# Changing the loops of an antibody against a bacterial transposase

The starting design was an antibody Fv, a pair of heavy and light variable domains, set against a bacterial transposase family protein, possibly just one domain of it.

Target sequence: MELNGYRLLLPEGTLDYFDLVDVKESVNEVVFYLEEKNIVPEKYTDQDIESKGFYAPVIVQDFPLRGKKVFLNIRRRRWLLKKHNEYISRNWRMVAEGTRMTQDFASFLKELY

Starting design: VH: EVQLVESGGGLVQPGGSLRLSCAASGFTTSPGLMHWVRQAPGKGLEWVGWIDLGTGNTDYADSVKGRFTISADTSKNTAYLQMNSLRAEDTAVYYCARSPGFEYYWGQGTLVTVSS VL: DIQMTQSPSSLSASVGDRVTITCRASQDIYNELAWYQQKPGKAPKLLIYSASSLQSGVPSRFSGSGSGTDFTLTISSLQPEDFATYYCQQEFLNLGTFGQGTKVEIK

Predicted structure:
Amino acid sequence: MELNGYRLLLPEGTLDYFDLVDVKESVNEVVFYLEEKNIVPEKYTDQDIESKGFYAPVIVQDFPLRGKKVFLNIRRRRWLLKKHNEYISRNWRMVAEGTRMTQDFASFLKELY
Amino acid sequence: EVQLVESGGGLVQPGGSLRLSCAASGFTTSPGLMHWVRQAPGKGLEWVGWIDLGTGNTDYADSVKGRFTISADTSKNTAYLQMNSLRAEDTAVYYCARSPGFEYYWGQGTLVTVSS
Amino acid sequence: DIQMTQSPSSLSASVGDRVTITCRASQDIYNELAWYQQKPGKAPKLLIYSASSLQSGVPSRFSGSGSGTDFTLTISSLQPEDFATYYCQQEFLNLGTFGQGTKVEIK
Repeated sequence: MELNGYRLLLPEGTLDYFDLVDVKESVNEVVFYLEEKNIVPEKYTDQDIESKGFYAPVIVQDFPLRGKKVFLNIRRRRWLLKKHNEYISRNWRMVAEGTRMTQDFASFLKELY
Repeated sequence: EVQLVESGGGLVQPGGSLRLSCAASGFTTSPGLMHWVRQAPGKGLEWVGWIDLGTGNTDYADSVKGRFTISADTSKNTAYLQMNSLRAEDTAVYYCARSPGFEYYWGQGTLVTVSS
Repeated sequence: DIQMTQSPSSLSASVGDRVTITCRASQDIYNELAWYQQKPGKAPKLLIYSASSLQSGVPSRFSGSGSGTDFTLTISSLQPEDFATYYCQQEFLNLGTFGQGTKVEIK
């Protein structure tokens, strides 16, 4: 499992809600590619809802890893609420006021538990 | 120091094809989305599509699906917009934009005129 | 698709005035909204992302507020260089829908 070693480098709780689908490492950078699991938001679990793919990725910078810049490429899942013909998603607070930093993302994940 | 330069615009007849290029330089990071956004003369901004430079995934506005294709050559730091079956309503200045994170960098645009 | 409706379509104001521009989405877009400034003959410039976050290098007189379907861009004290057209855009949700624009003219 070539991605297992990278899992420990993700913010705590990330893999409860996201799958790590790829890691791309270059000389100066590491990019973690994350896709939201098909876990319907609790508010809508009793409704007729269907996964309809992902939104455009959001790129969040994490702390550097041994001199390399670290990025999370995060794709949120989109669901169609069929009764209302309305798309819904989770707000992961991937951008806090002022900056896009993984500290806010990690803190938000902890609040969900 | 960060620069995006569009090229390949020009005059083309309806039904014709044209390929635009967006060359990027000065970026210190490789991940990001490359967007194409157009603006018809005297009109507002219209998103055309994007490509994820890391995965090659794309998406398009409904108005151009099936006619336009976005691609990239990451070794050249260049994105492309292939436009086929052009129509008069495709006449616009075409911008590329790149976002490493949420900082957006824009080119100055290249004019495409679709006219007989 | 998500429709983005801006109001007003144009306005005139004096230097020093407080200017407010609104944007309404046709469905809940949470806080996924950006504001852009565009001057004639120039590319758009990002001002605000995620509804209220100020882009680096943008003067603090610009601010954004709102969530859900109703959003506001505020210029607290209009300056001569703020003559431009302003656009809202939903960020990454259904990819790239812009409002029609609001032209701000300085008297």

All structures and binding outcomes here were computed, not measured. Binder residues carry H: for the heavy chain or L: for the light, and target residues have no prefix. Numbering runs sequentially along each chain.

The heavy chain's CDR-H1 and CDR-H2 loops lay across target strands bearing K24, E29, V31, Y33, K69, F71 and N73, and reached the loop at A56 and P57. CDR-H3 rested against V95 and R100. On the light chain, L:Q27 hydrogen-bonded to the Y87 backbone, L:E32 formed a salt bridge with R76, and L:L93 leaned on Y55.

Each variant was built on the running best, initially this design, and its changes were kept only if it ranked higher.

## 1. H:T28W and H:L33N

In CDR-H1, H:T28 hydrogen-bonded to K69 and H:L33 packed against P57. Replacing them with tryptophan and asparagine was predicted to be strongly unfavorable for binding.

The variant could not be placed reliably on the target. Tryptophan lacks threonine's hydroxyl, and asparagine is a polar partner for a nonpolar proline ring, so either change could have been responsible.

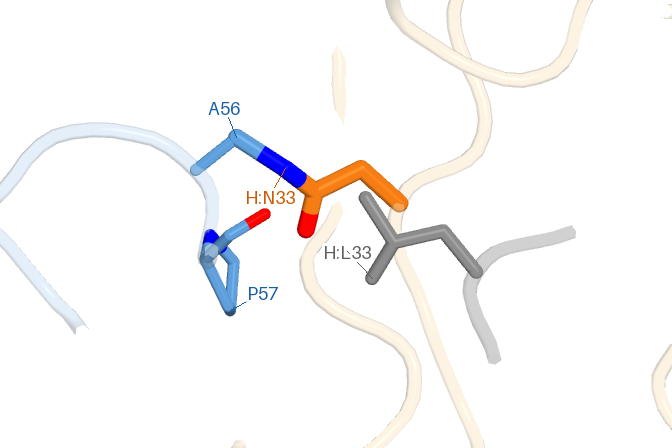
H:L33N beside A56 and P57, with the old side chain in gray, the new one in orange and target residues in blue. Only one of the repeated predictions is pictured each time, with dashes for its possible hydrogen bonds; only those that persist from model to model count as bonds in the text.

## 2. H:S30N

H:S30, in CDR-H1, hydrogen-bonded to E29 through both backbone and side chain. The predicted consequence of H:S30N was greatly weakened binding.

No dependable pose emerged. Asparagine can donate hydrogen bonds too, but its amide sits farther out than serine's hydroxyl, which suggests that E29 needed a donor of just the right reach.

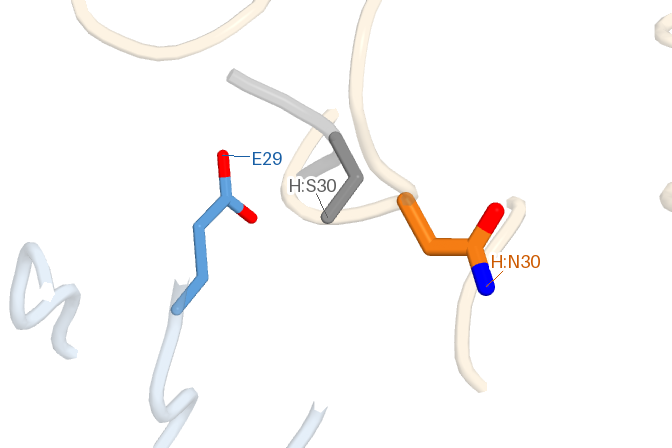
H:S30N next to E29.

## 3. H:G101R

H:G101, in CDR-H3, only grazed I59. Against the running best, H:G101R was predicted to leave the antibody a far poorer binder.

Its position on the target became uncertain. Glycine probably let the loop approach the strand closely, with little room for a long, charged side chain.

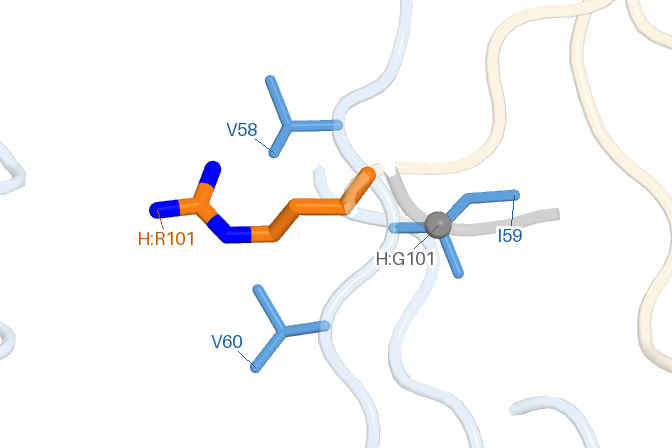
H:G101R with V58, I59 and V60.

## 4. L:L95I

L:L95, in CDR-L3, had no consistent contact with the target. In this binder, swapping it for isoleucine sharply reduced predicted binding.

The pose was unresolved, and the contacts do not explain why. Isoleucine branches closer to the backbone than leucine and may have disturbed the loop's shape.

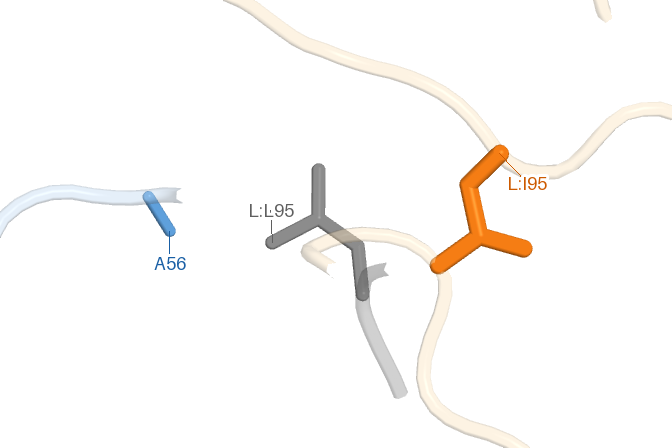
L:L95I near A56, with the variant laid onto the earlier design's pose.

## 5. L:F92Y and L:L95W

Also in CDR-L3, L:F92 brushed Y55 and R76, while L:L95 had no regular partner. Versus the running best, the variant with tyrosine and tryptophan here was predicted to be the weaker binder.

It found no trustworthy placement. Both changes added bulk and might have crowded the loop, though their effects cannot be separated.

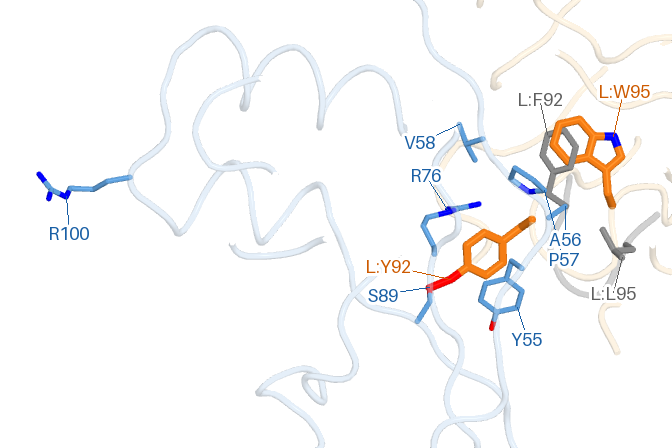
L:F92Y and L:L95W amid target residues including Y55, A56, P57 and R76.

## 6. H:D52I and H:F102Y

H:D52 in CDR-H2 hydrogen-bonded to N73, and H:F102 in CDR-H3 packed against V95 and R100. With isoleucine and tyrosine in their places, predicted affinity worsened greatly.

The binding arrangement was unclear. Isoleucine's side chain cannot hydrogen-bond to N73, a plausible cost, but the tyrosine's added hydroxyl may also have mattered.

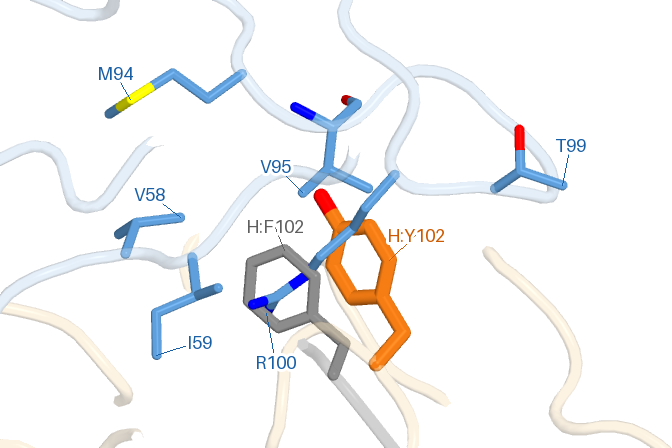
H:F102Y near V95, T99 and R100, with the variant laid onto the earlier design's pose.

## 7. H:G32D and H:F102W

H:G32, in CDR-H1, lightly touched I59, and H:F102 lay against V95 and R100. Changing them to aspartate and tryptophan was computed to be unfavorable for binding.

No firm pose was found. A charge beside the nonpolar I59 could have been costly, as could a larger ring in CDR-H3.

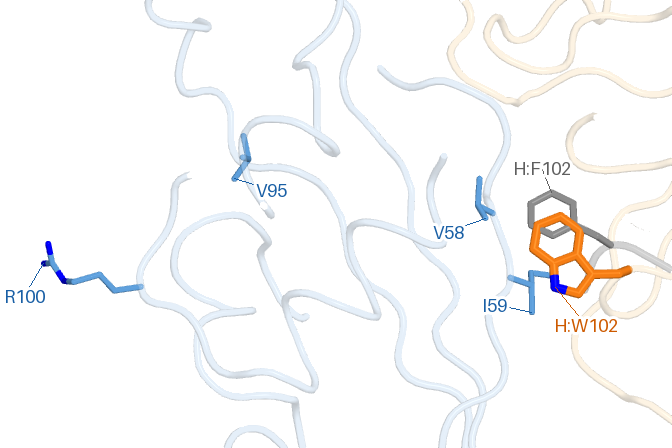
H:F102W with V58, I59, V95 and R100.

## 8. H:W50V

H:W50, in CDR-H2, covered A56 and P57. The modelled consequence of H:W50V was much weaker binding.

The variant had no well-defined position. Valine is hydrophobic but small, so this loop probably needed the broad, flat surface of tryptophan. Aromatic rings often pack well against proline.

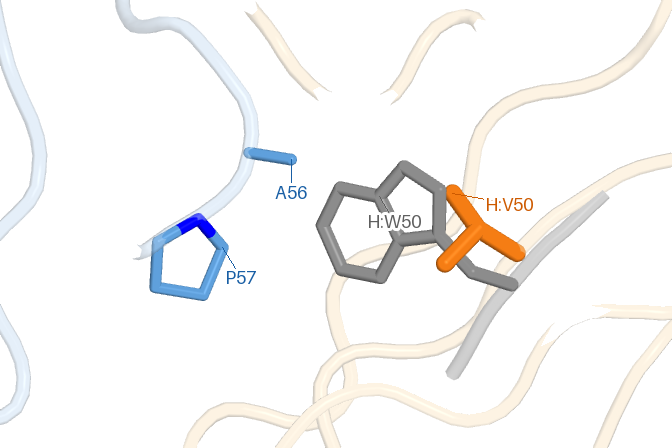
H:W50V by A56 and P57, with the variant laid onto the earlier design's pose.

## 9. L:Y30G and L:N31D

In CDR-L1, L:Y30 hydrogen-bonded to the S89 backbone and L:N31 just reached N91. Against the running best, glycine and aspartate here were predicted to make the antibody a better binder.

L:G30 gave up the S89 bond and only skimmed N91, but L:D31 hydrogen-bonded to N91 and formed a salt bridge with R93. A negative charge plausibly suited this arginine-bearing loop, and glycine may have given it room, though neither change was tried alone. Both entered the running best.

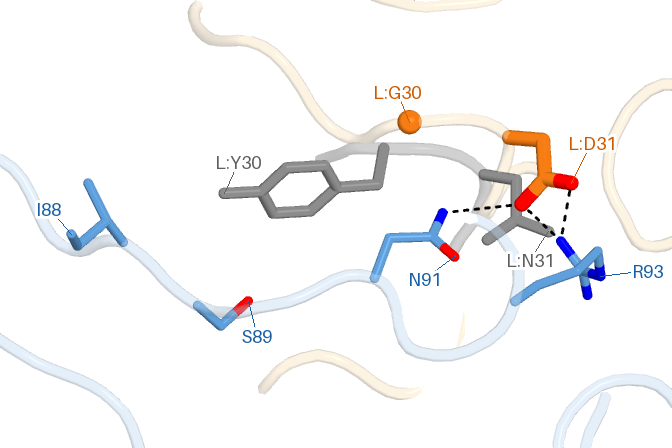
L:Y30G and L:N31D beside I88, S89, N91 and R93.

## 10. H:D52F and L:G30E

H:D52 hydrogen-bonded to N73, while the new L:G30 made only glancing contact with N91. In this binder, phenylalanine and glutamate at these positions heavily reduced predicted binding.

The complex could not be modelled with confidence. Phenylalanine, like isoleucine earlier, removed a polar partner for N73, while glutamate may have crowded CDR-L1.

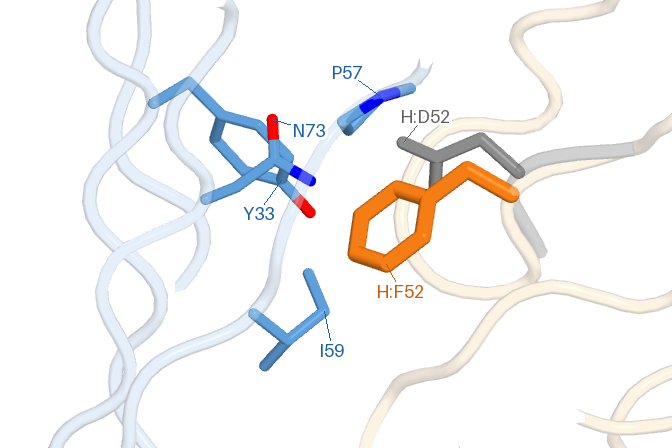
H:D52F among Y33, P57, I59 and N73.

## 11. H:W50P and L:G30Q

H:W50 rested on A56 and P57, and L:G30 sat at the edge of N91. Versus the running best, the proline and glutamine variant was predicted to be much the weaker binder.

Its placement was uncertain. Losing the tryptophan had already been costly by itself, and proline also restricts the backbone, so this result says little about the glutamine.

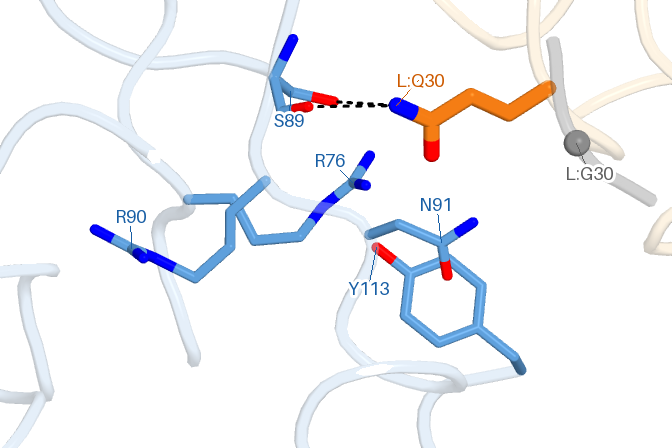
L:G30Q near R76, S89, R90 and N91.

## 12. H:S30D and H:G32N

Within CDR-H1, H:S30 held E29 by hydrogen bonds and H:G32 grazed I59. With aspartate and asparagine substituted, computed affinity fell steeply.

No reliable pose resulted. Aspartate would replace a hydrogen-bond donor with a negative charge likely to repel E29, and asparagine may have been cramped near I59.

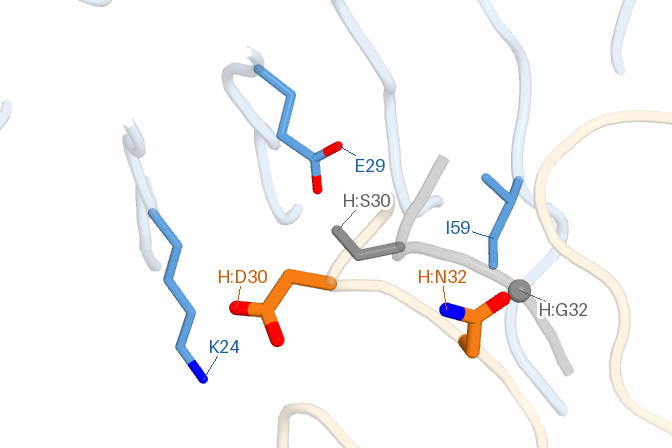
H:S30D and H:G32N with K24, E29 and I59.

## 13. H:T29L and L:N94I

H:T29 in CDR-H1 packed against K69 and F71, and L:N94 in CDR-L3 against Y55. Leucine and isoleucine at these sites were predicted to be highly unfavorable for binding.

The variant did not settle convincingly on the target. Both changes traded a small polar side chain for a greasier one, perhaps spoiling a close fit at either site.

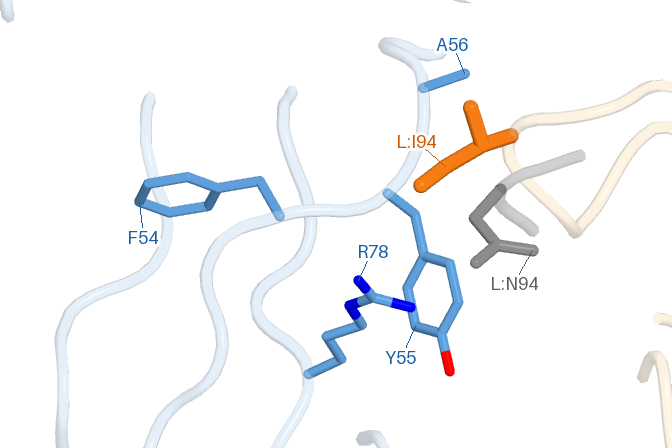
L:N94I alongside F54, Y55, A56 and R78.

## 14. H:S30R and H:D52E

H:S30 hydrogen-bonded to E29, and H:D52 to N73. The expected consequence of lengthening them to arginine and glutamate was severely weakened binding.

The pose was again unresolved. Arginine complements the charge of E29 and glutamate keeps aspartate's charge, so length may have been the problem. For H:S30, that reading also fits the asparagine and aspartate results.

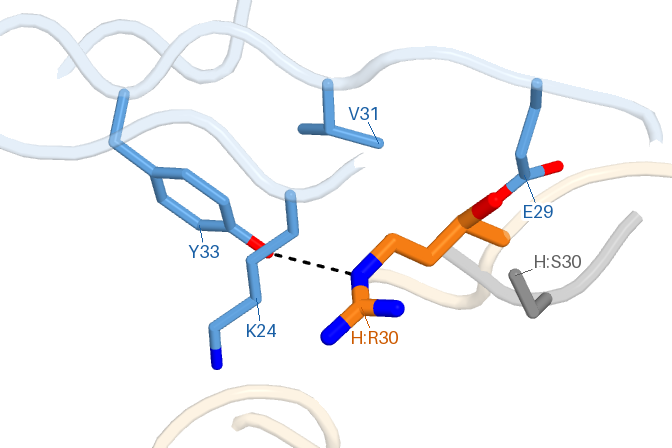
H:S30R near K24, E29, V31 and Y33.

## 15. H:T28Y and H:P31M

In CDR-H1, H:T28 hydrogen-bonded to K69, and H:P31 nestled against V31, I59 and F71. Against the running best, tyrosine and methionine here were predicted to leave the antibody a poorer binder.

The pose shifted. H:Y28 hydrogen-bonded to K69 through its backbone and packed on F71, and H:T29 gained a hydrogen bond to E29, but H:M31 kept only V31. The new contacts may not have made up for losing proline's compact, rigid fit on this hydrophobic patch.

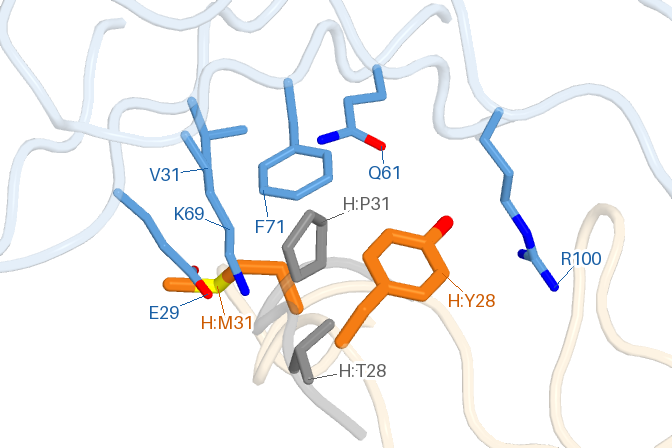
H:T28Y and H:P31M with E29, V31, K69 and F71, the old binder laid onto the new pose.

## 16. H:G54I and L:N94D

H:G54, in CDR-H2, hydrogen-bonded to K24 through its backbone, and L:N94 lay against Y55. In this binder, isoleucine and aspartate at these positions boosted predicted binding.

H:I54 packed against K24 in place of the hydrogen bond, while L:D94 lightly touched Y55 and R78. Nearby, H:D52 gained a hydrogen bond to Y33, H:L33 reached I59, and H:P31 exchanged I59 for E29. Lysine's hydrocarbon stem may have suited isoleucine, and R78 may have favored a negative neighbor, but the credit cannot be divided. Both changes were carried forward.

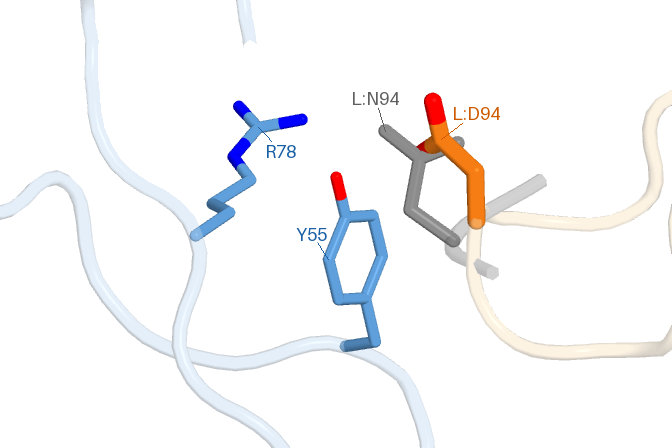
L:N94D near Y55 and R78.

## 17. H:F102N

By now, H:F102 in CDR-H3 packed against Y113. Versus the running best, the H:F102N variant was predicted to be the stronger binder.

H:N102 had no lasting target contact, and the gains appeared on the light chain. L:D31 hydrogen-bonded to N91, L:D94 bonded to the A56 backbone, and L:L95 took over Y55 from L:L93. Removing the ring perhaps let the antibody seat better, consistent with the poor showing of the paired variants carrying tyrosine or tryptophan here. The change was kept.

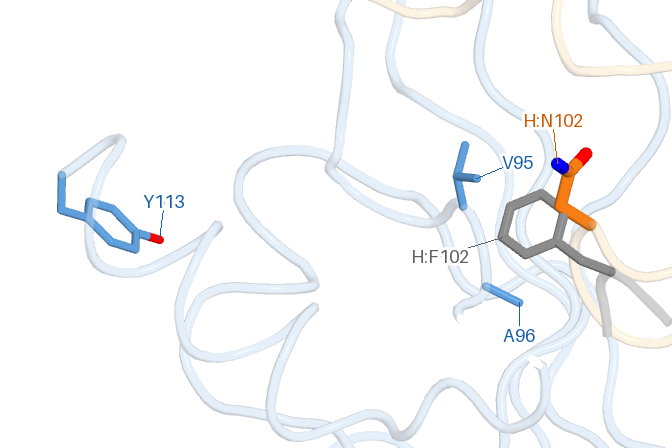
H:F102N with V95, A96 and Y113.

## The best design and what the target wants

The best design combined H:G54I, H:F102N, L:Y30G, L:N31D and L:N94D. It was predicted to bind far better than the start, with moderate confidence in its modelled interface.

Final design: VH: EVQLVESGGGLVQPGGSLRLSCAASGFTTSPGLMHWVRQAPGKGLEWVGWIDLITGNTDYADSVKGRFTISADTSKNTAYLQMNSLRAEDTAVYYCARSPGNEYYWGQGTLVTVSS VL: DIQMTQSPSSLSASVGDRVTITCRASQDIGDELAWYQQKPGKAPKLLIYSASSLQSGVPSRFSGSGSGTDFTLTISSLQPEDFATYYCQQEFLDLGTFGQGTKVEIK

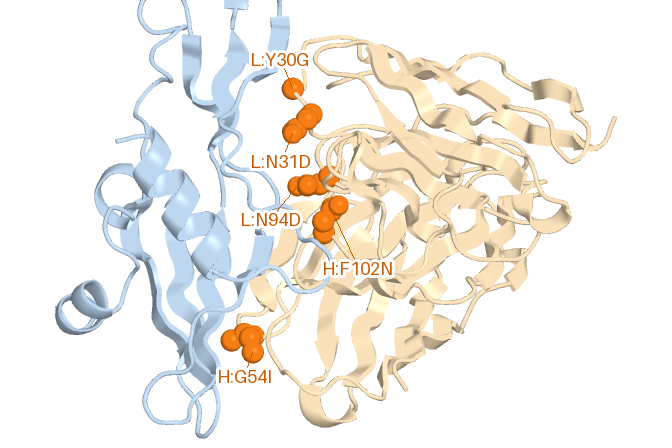
The final complex, with the target in pale blue, the binder in pale orange and side chains that differ from the start as orange spheres.

On the target's strands, the predictions favored compact side chains: H:S30 bonding to E29, H:T29 against K69 and F71, H:P31 on V31 and F71, and H:D52 bonding to Y33 and N73. H:G101 came close enough for a backbone-to-backbone hydrogen bond with I59. Larger hydrophobic groups had their places too, with H:W50 over A56, P57 and R75, H:L33 on P57, H:I54 on K24, L:F92 on V58 and R76, and L:L95 on Y55.

At the target's loops, they favored acidic light-chain residues: L:D31 for N91 and R93, L:E32 for R76, and L:D94 for the A56 backbone. At H:102, asparagine was preferred to an aromatic ring.

The predictions argued against enlarging H:S30 or H:G101, shrinking H:W50, or swapping L:L95 for isoleucine, each shown by a lone change. Replacing H:D52 or adding a side chain at H:G32 or L:G30 also fared badly, but only in pairs, so those warnings are less certain.